The target is a protein adenylyltransferase from Methanomicrobiales.

Target sequence: MPNKTPDKVINQVKAIKPLLSEQYHITRIGIFGSVIRGDYTDESDIDILVEFSEPPGLFKFLEIENYLSDTLNAPVDLVEITGIKTRLKDRILSEVAYV

Starting binder sequence: SEEDKALIEFAEDMKEMRKMKSLEEVRKKSKPTFERIRKVFSKSEYLKEAIEFFERLRESLPRRIARAETNSSKMKIILEDIEELIESLKKEQ

A model of the two together, with the target as the first chain:
């Protein structure tokens, strides 16, 4: 079922972006991976890229991931830009759709 | 840190259990997952934060179960272990 199209995921994240920015200091948030490439399956995680003005502790990071998963009704793989190896960064940044 | 490592492993264990088809495998995985958290956080300076995190997780799971028409027996198993973890950690406060 095409319940996870790029536009649908983008709109769901956009709806909560103000909360994420205000409570969790997120400066940018985008979707990448299988949702954007169009090869998403029921077994896929939704890949989300995030940047922070103030990096959270790990509890807060997991809270954000859980909140996104609940909002999207799907498993989320939350990735922080500074934690990506340099060689993968170019690929991810070339496909990311920012919200 | 030892706490960060435990939380990373916890997150991976949760993702693994979400994909498991066997309730018996979930039961076998869940108990050690939460026991590791208990051991690391019982005497940690982050005990209060751990309690708050798992309380929020416990509160969200029934809502997720109620929204899923196929009711997740896996979530019920995990919820029971989270409740036991929270009770154990609160005794350390």
């Amino acid at each position: 079922m095409p319940n996870k199209t790029p536009d649908k995921v983008i709109n769901q994240v956009k709806a909560i972006k103000p909360l994420l920015s205000e409570q969790y200091h997120i400066t940018r948030i985008g979707i990448f991976g299988s949702v954007i490439r169009g090869d998403y399956t029921d077994e896929s995680d939704i890949d989300i890229l995030v940047e922070f003005s103030e990096p959270p502790g790990l509890f807060k990071f997991l809270e954000i991931e859980n909140y996104l998963s609940d909002t999207l009704n799907a498993p989320v793989d939350l990735v922080e830009i500074t934690g990506i190896k340099t060689r993968l960064k170019d690929r991810i940044l070339s496909e990311v759709a920012y919200v | 840190s030892e706490e960060d490592k435990a939380l990373i492993e916890f997150a991976e264990d949760m993702k693994e259990m979400r994909k498991m088809k066997s309730l018996e495998e979930v039961r076998k995985k869940s108990k050690p997952t939460f026991e590791r958290i208990r051991k690391v956080f019982s005497k940690s300076e982050y005990l209060k934060e751990a309690i708050e995190f798992f309380e929020r997780l416990r509160e969200s799971l029934p809502r997720r179960i109620a929204r899923a028409e196929t009711n997740s027996s896996k979530m019920k198993i995990i919820l029971e272990d989270i409740e036991e973890l929270i009770e154990s950690l609160k005794k350390e406060q």

All structures and binding outcomes here were computed rather than measured.

## Design 1: R18→F/R64→D

In the starting binder, R18 on helix 1 lay against target P75, while R64 on helix 3 hydrogen-bonded to the backbone of target N66 and paired with target D70. R18→F/R64→D likely made it a far looser binder. No reliable complex emerged. An aspartate facing target D70 would plausibly turn attraction into repulsion, though F18 may have contributed.

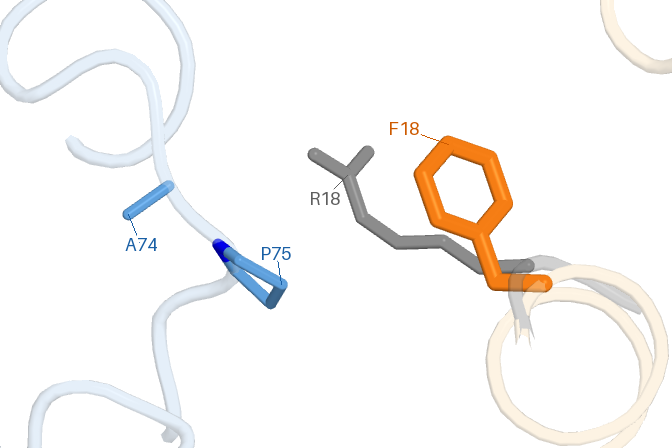
R18→F near target A74 and P75, overlaid on the earlier pose, with the old side chain gray, the new one orange and target residues blue. Each close-up shows one of several predicted models, with close polar atoms joined by dashes; only those that persist from model to model count as bonds in the text.

## Design 2: K19→H/E49→F/R56→Y

This design altered binder K19, which grazed target E43, and two helix 3 residues: E49, resting on target F59, and R56, salt-bridged to target E63. Predicted binding was greatly diminished relative to the start. The binder could not be placed with confidence, so crowding by the new aromatic rings is only a guess.

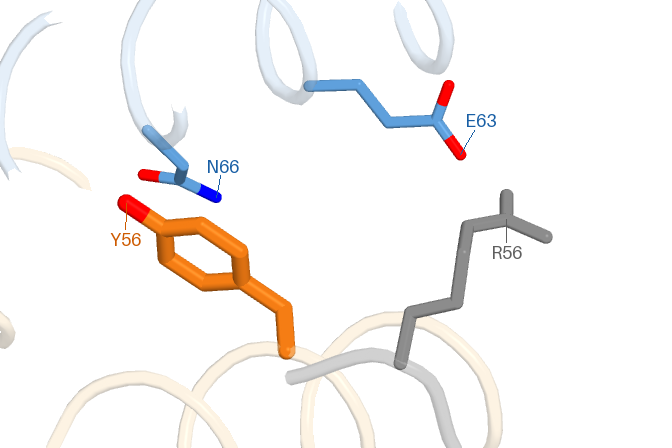
R56→Y near target E63 and N66, overlaid on the earlier pose.

## Design 3: L57→M/R64→K/R67→W

Along binder helix 3, L57 brushed target N66, R67 brushed target D70, and R64 engaged both. Bearing these substitutions, the binder was predicted to bind less strongly than the start. Its position was uncertain. Lysine keeps arginine's charge but lacks its broad hydrogen-bonding group, and tryptophan is bulky and neutral, so either might suit this polar patch poorly.

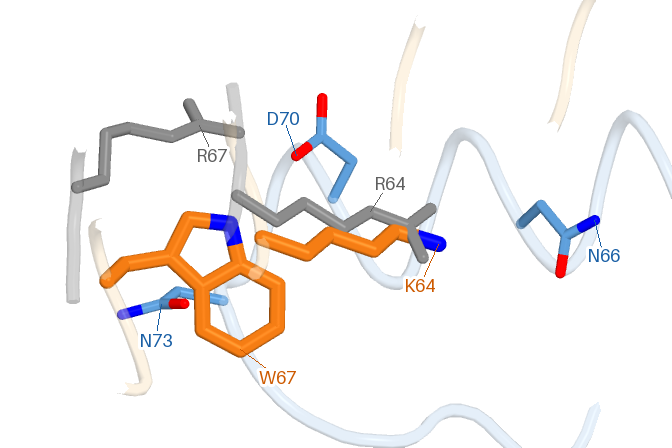
R67→W and R64→K near target N66, D70 and N73, overlaid on the earlier pose.

## Design 4: Y46→F/E49→I/R56→E

Binder Y46, in a loop, lightly touched target F59, which E49 also contacted, and R56 paired with target E63. The computed verdict against the start was a large loss. No dependable binding mode was found. Placing a glutamate opposite target E63 is the most obvious suspect, although the changes around target F59 cannot be excluded.

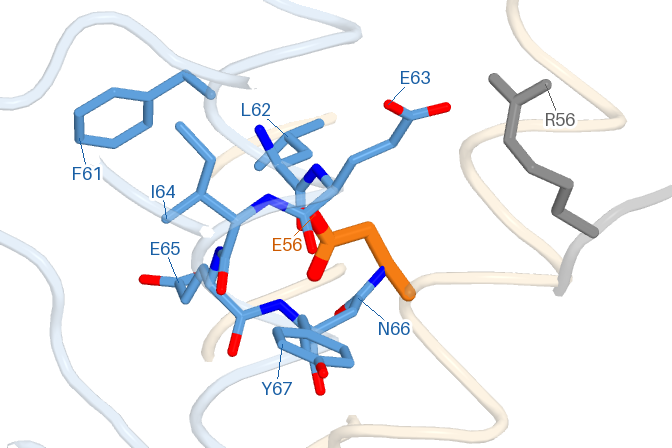
R56→E beside target residues F61 to Y67, including E63, overlaid on the earlier pose.

## Design 5: R18→Y/R64→D

Binder R18, against target P75, and R64, bound to target N66 and D70, were replaced again. R18→Y/R64→D was predicted to make the binder far looser than the start. The complex was again unresolved. Sharing D64 with design 1 fits repulsion from target D70, but both designs also put a ring in place of R18.

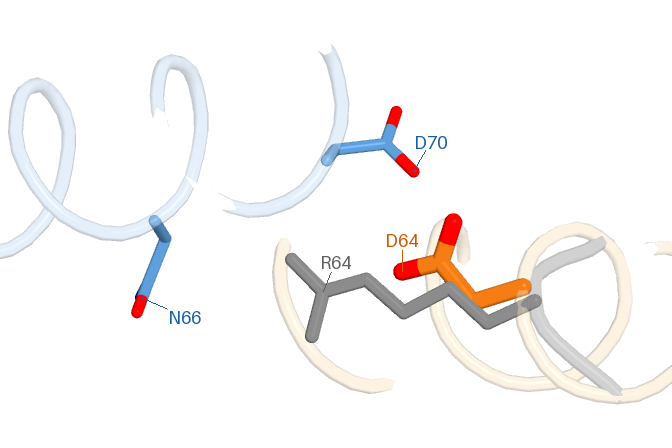
R64→D near target N66 and D70, overlaid on the earlier pose.

## Design 6: A11→S/E52→R/R56→L

Here the changes fell on binder A11, which grazed target L62 from helix 1, E52 on helix 3, which had no steady partner, and R56, paired with target E63. Predicted binding was greatly enhanced over the start, and this became the best design so far.

R52 took over the salt bridge to target E63, despite lying near the positive target K60, and L56 packed against that same glutamate. S11 only skimmed target L62 and E65. Further along, binder S60 and R64 gained hydrogen bonds to target N66, and R64 met target S69 while losing its bridge to D70. Moving the arginine back one helical turn probably preserved the charge pairing while letting leucine cover the glutamate's nonpolar stem, though no change was tested alone.

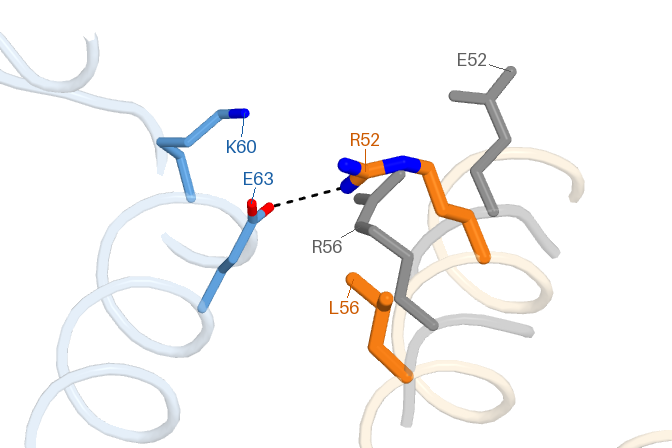
R56→L and E52→R with target K60 and E63.

## Design 7: K21→S/L56→K/L57→F

In design 6, binder loop residue K21 brushed target E43, L56 lay on target E63, and L57 just reached target N66. With these substitutions, the binder was expected to bind less strongly. K56 kept the packing and added a salt bridge to target E63, F57 settled against target N66, and S21 had no steady contact. The added contacts do not explain the loss; perhaps lysine offered little where R52 already balanced the charge.

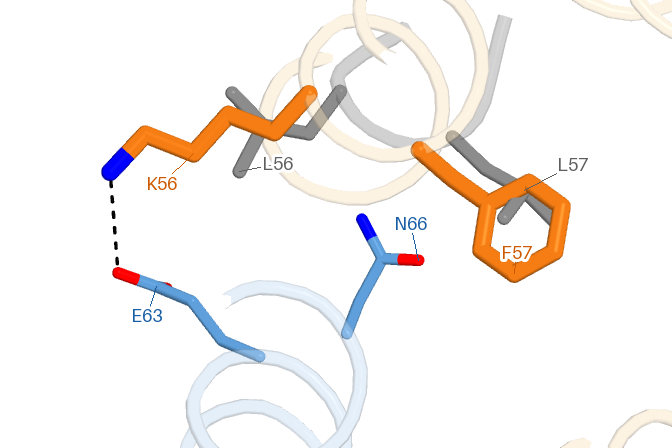
L56→K and L57→F with target E63 and N66.

## Design 8: S60→D/R64→N/E69→L

Binder S60 and R64 hydrogen-bonded to target N66, with R64 also lying against target S69, while binder loop residue E69 had no regular partner. The predicted result against design 6 was a loss.

D60 lost contact, N64 merely rested on target D70, and binder R63 lost its salt bridge to that aspartate. New packing appeared, of L69 on target P75 and binder I65 on target N66. It apparently could not replace the polar bonds, and removing an arginine while adding an aspartate probably suited this acidic stretch poorly.

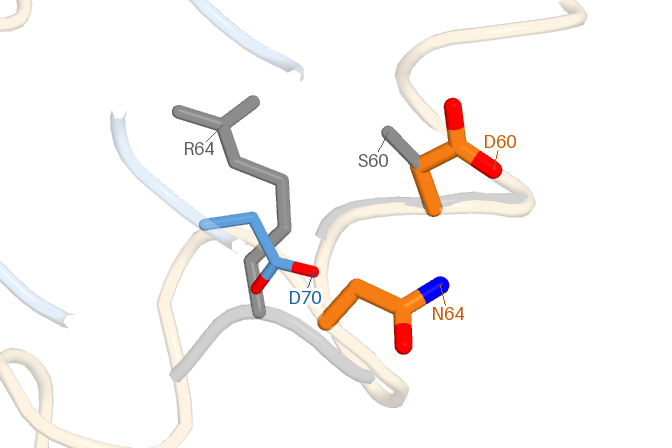
R64→N and S60→D with target D70, the old binder overlaid on the new pose.

## Design 9: S11→T/R52→K

Binder S11 skimmed target L62 and E65, and R52 bridged to target E63 near target K60. S11→T/R52→K likely made the binder looser than design 6. T11 packed against target L62, but K52 lost the salt bridge while remaining near target K60. The shorter lysine seems to have kept the repulsion without the compensating attraction, although T11 may share the responsibility.

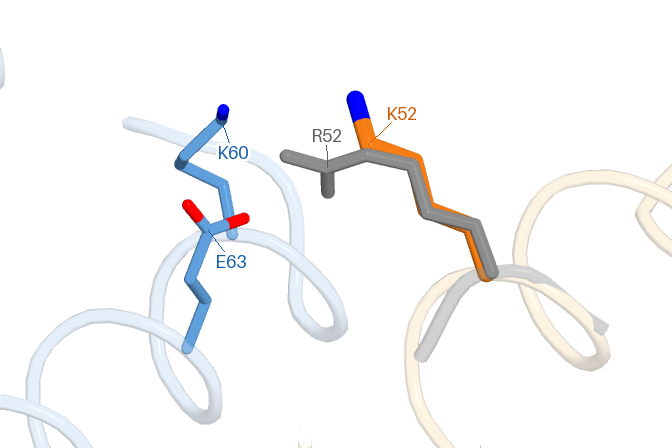
R52→K with target K60 and E63.

## Design 10: E59→D/T70→K

This design concerned binder E59 on helix 3 and T70 in the following loop, neither in steady contact with the target. Predicted binding was enhanced over design 6, and both changes were carried forward. Neither new residue engaged the target, but binder R64 regained its salt bridge to target D70. The effect was presumably indirect, perhaps from extra positive charge near an acidic surface.

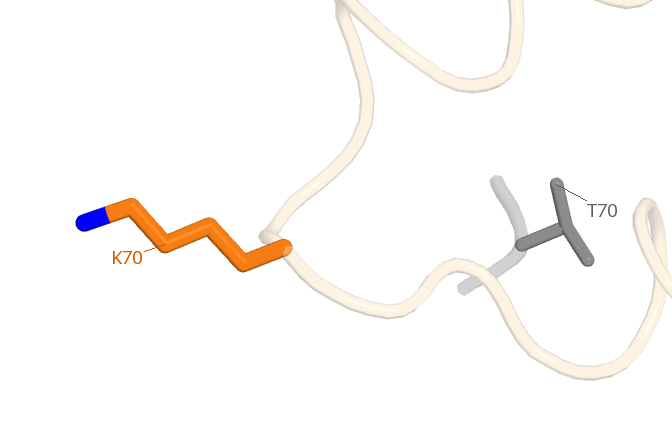
T70→K, the old binder overlaid on the new pose, with no target residue close enough to draw.

## Design 11: L56→R/I82→V

Binder L56 lay against target E63, whereas I82 on helix 4 made no lasting target contact. Carrying L56→R/I82→V, the binder was predicted to bind far less strongly than design 10.

R56 packed and salt-bridged with target E63, but binder R64 lost a hydrogen bond to target N66 and its hold on target D70. As in design 7, a positive residue at 56 accompanied a loss despite its new bridge. It may have shifted helix 3, or V82, still off the interface, may have loosened the fold.

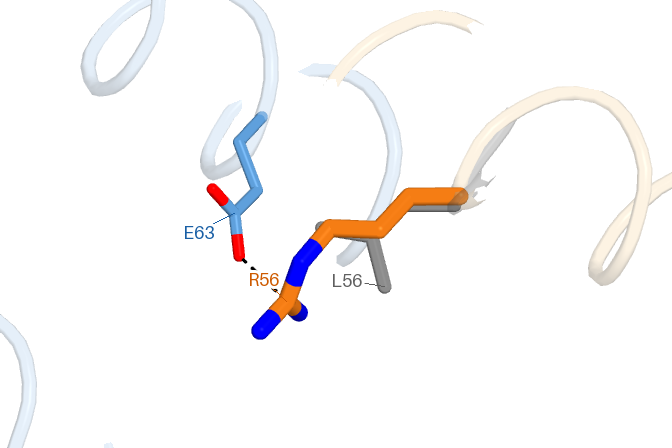
L56→R with target E63.

## Design 12: D4→F/P32→A

Binder D4, early in helix 1, touched target L58, while P32 on helix 2 had no steady partner. The computed call was essentially no change, so design 10 stayed the best design so far. F4 also lay on target L58, and A32 remained out of contact. A ring might seem a better neighbor for leucine, but this position appears tolerant.

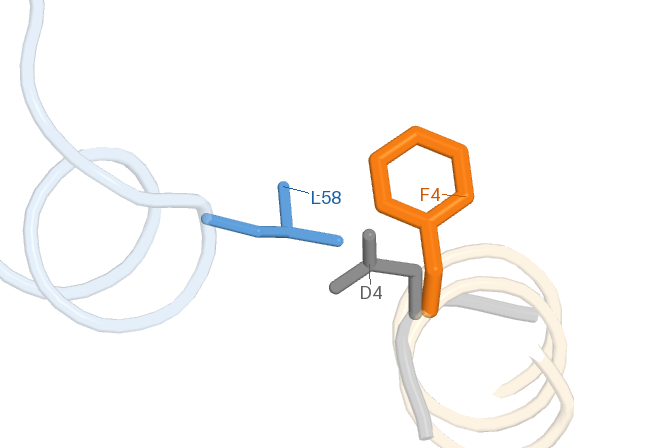
D4→F with target L58.

## Design 13: K15→R/A50→N

Binder K15 on helix 1 formed a salt bridge with target D77, and A50 on helix 3 sat against target F59. K15→R/A50→N likely made the binder far looser than design 10. No trustworthy complex resulted. A larger, polar asparagine could fit badly against the phenylalanine ring, and arginine might not reproduce the lysine's geometry.

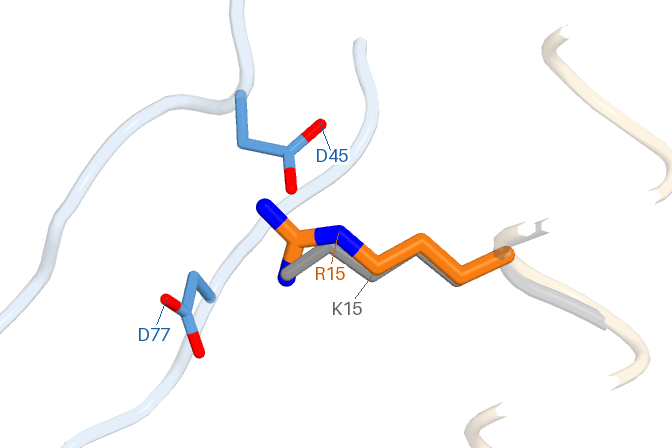
K15→R near target D45 and D77, overlaid on the earlier pose.

## Design 14: K29→L/R38→A/E87→K

These changes involved binder K29 and R38 on helix 2 and E87 on helix 4, none steadily touching the target. Predicted binding was greatly diminished relative to design 10. The replacements also stayed off the interface, and binder F53 gained packing on target E63. The contacts do not account for this result.

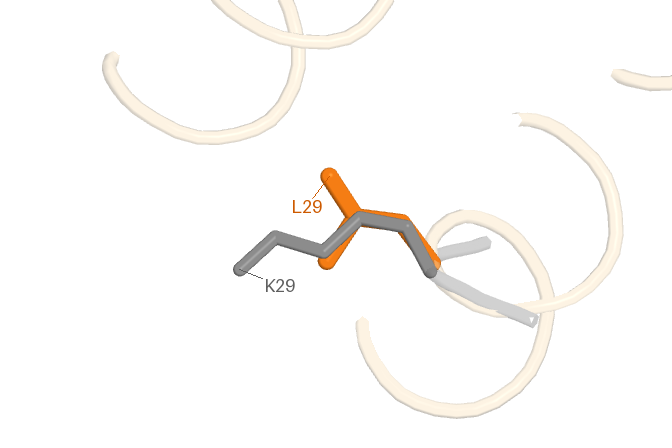
K29→L, with no target residue close enough to draw.

## Design 15: F10→W/L57→V

Binder F10 on helix 1 had no steady target contact, and L57 grazed target N66. Bearing F10→W/L57→V, the binder was predicted to bind more strongly than design 10, and it became the best design so far.

W10 stayed off the target, V57 still only brushed target N66, and binder F53 gained packing on target E63. That contact also appeared in design 14, so it is not a sufficient explanation. Pairing a larger side chain with a smaller one may have adjusted how the binder's helices fit together.

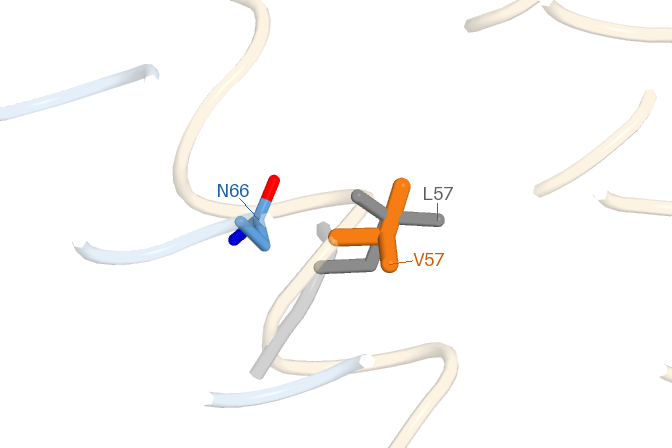
L57→V with target N66.

## Design 16: I8→Q/K15→Y

On binder helix 1, I8 lay against target L58 and K15 paired with target D77. The prediction against design 15 was a large loss. The binder had no well-defined placement. Glutamine makes a nonpolar contact polar, and tyrosine cannot form the salt bridge, so either could have weakened this helix's grip.

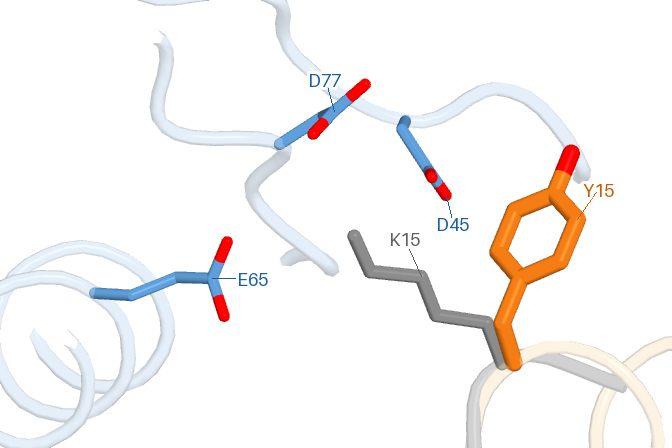
K15→Y near target D45, E65 and D77, overlaid on the earlier pose.

## Design 17: I86→V/K91→A

Binder I86 and K91, on helix 4, had no regular target partners. I86→V/K91→A likely left the binder neither tighter nor looser than design 15, and was not kept. The smaller residues made no steady contacts either, suggesting that the end of this helix tolerates trimming.

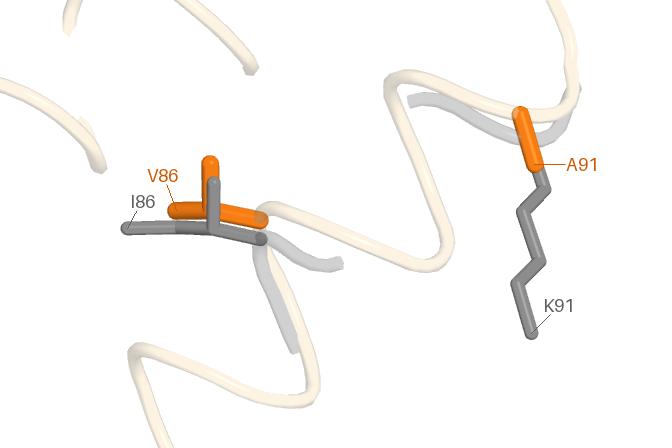
I86→V and K91→A, with no target residue close enough to draw.

## Design 18: I37→L/E92→A

This design changed binder I37 on helix 2 and E92 on helix 4, both outside the interface. Predicted binding was essentially unaffected, and design 15 was retained. Neither replacement engaged the target, and a conservative swap plus a change near the terminus probably disturbed little.

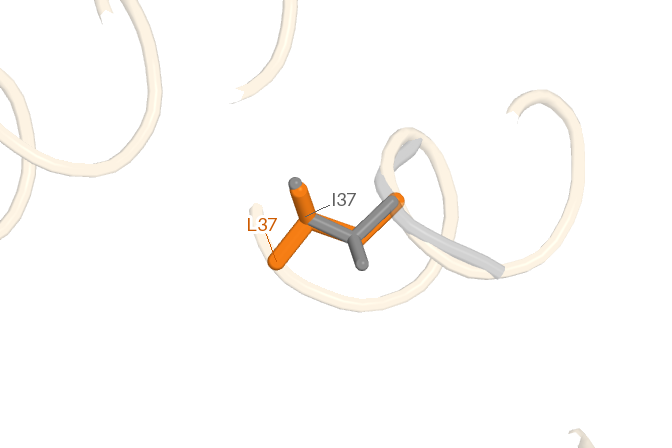
I37→L, with no target residue close enough to draw.

## Design 19: E45→K/Y46→W/I82→T

Binder Y46 brushed target F59, while its loop neighbor E45 and helix 4's I82 had no steady target contact. With these substitutions, the binder was predicted to bind far less strongly than design 15.

W46 still only grazed target F59, and K45 and T82 stayed off the interface. Binder K15 gained a bridge to target E65, while F53 lost its packing on target E63. Both designs replacing I82 fared far worse, hinting that it supports the fold, but neither isolated it.

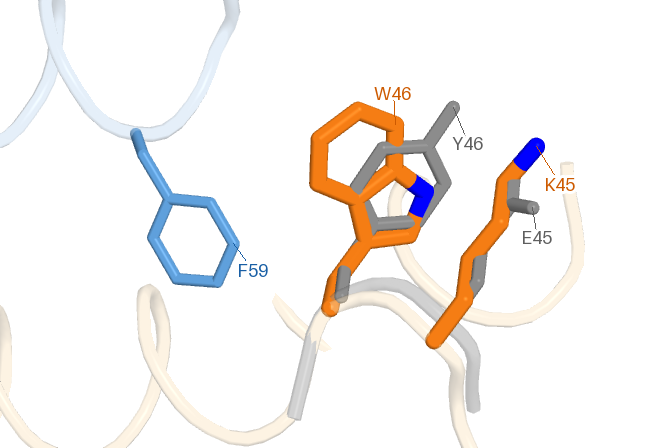
Y46→W and E45→K with target F59.

## What the predictions favor

The overall best was design 15, carrying F10→W/A11→S/E52→R/R56→L/L57→V/E59→D/T70→K. Its complex was confidently modelled, and its predicted binding was far better than the start's.

Final binder sequence: SEEDKALIEWSEDMKEMRKMKSLEEVRKKSKPTFERIRKVFSKSEYLKEAIRFFELVRDSLPRRIARAEKNSSKMKIILEDIEELIESLKKEQ

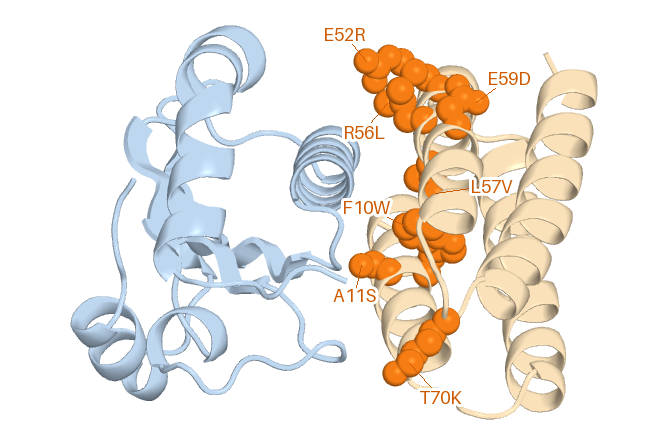
The final complex, with the target pale blue, the binder pale orange and side chains that differ from the start as orange spheres.

The predictions favor mostly nonpolar cover for target L58, F59 and L62, supplied by binder L7, I8, F41, A50 and F53, with E49 alongside and position 4 apparently permissive. Around this patch they favor positive side chains facing the target's acids: binder K15 to target D77, R18 to target D45, R52 to target E63, and R63, R64 and R67 to target D70. The arginines do further work, with R18 lying on target P75, R64 hydrogen-bonding to target N66, and R67 to target N73. Opposite target E63, the preferred arrangement was arginine at binder position 52 with leucine at 56.

Because changes always came in groups, the cautions are inferences. The predictions argue against acids at binder positions 56, 60 and 64, polar residues at 8 and 50, replacing K15, R18 or R64, shortening R52 to lysine, and adding positive charge at 56 once R52 is present. They also favor care away from the interface, as at binder I82, since residues with no steady target contact could still shift predicted binding greatly.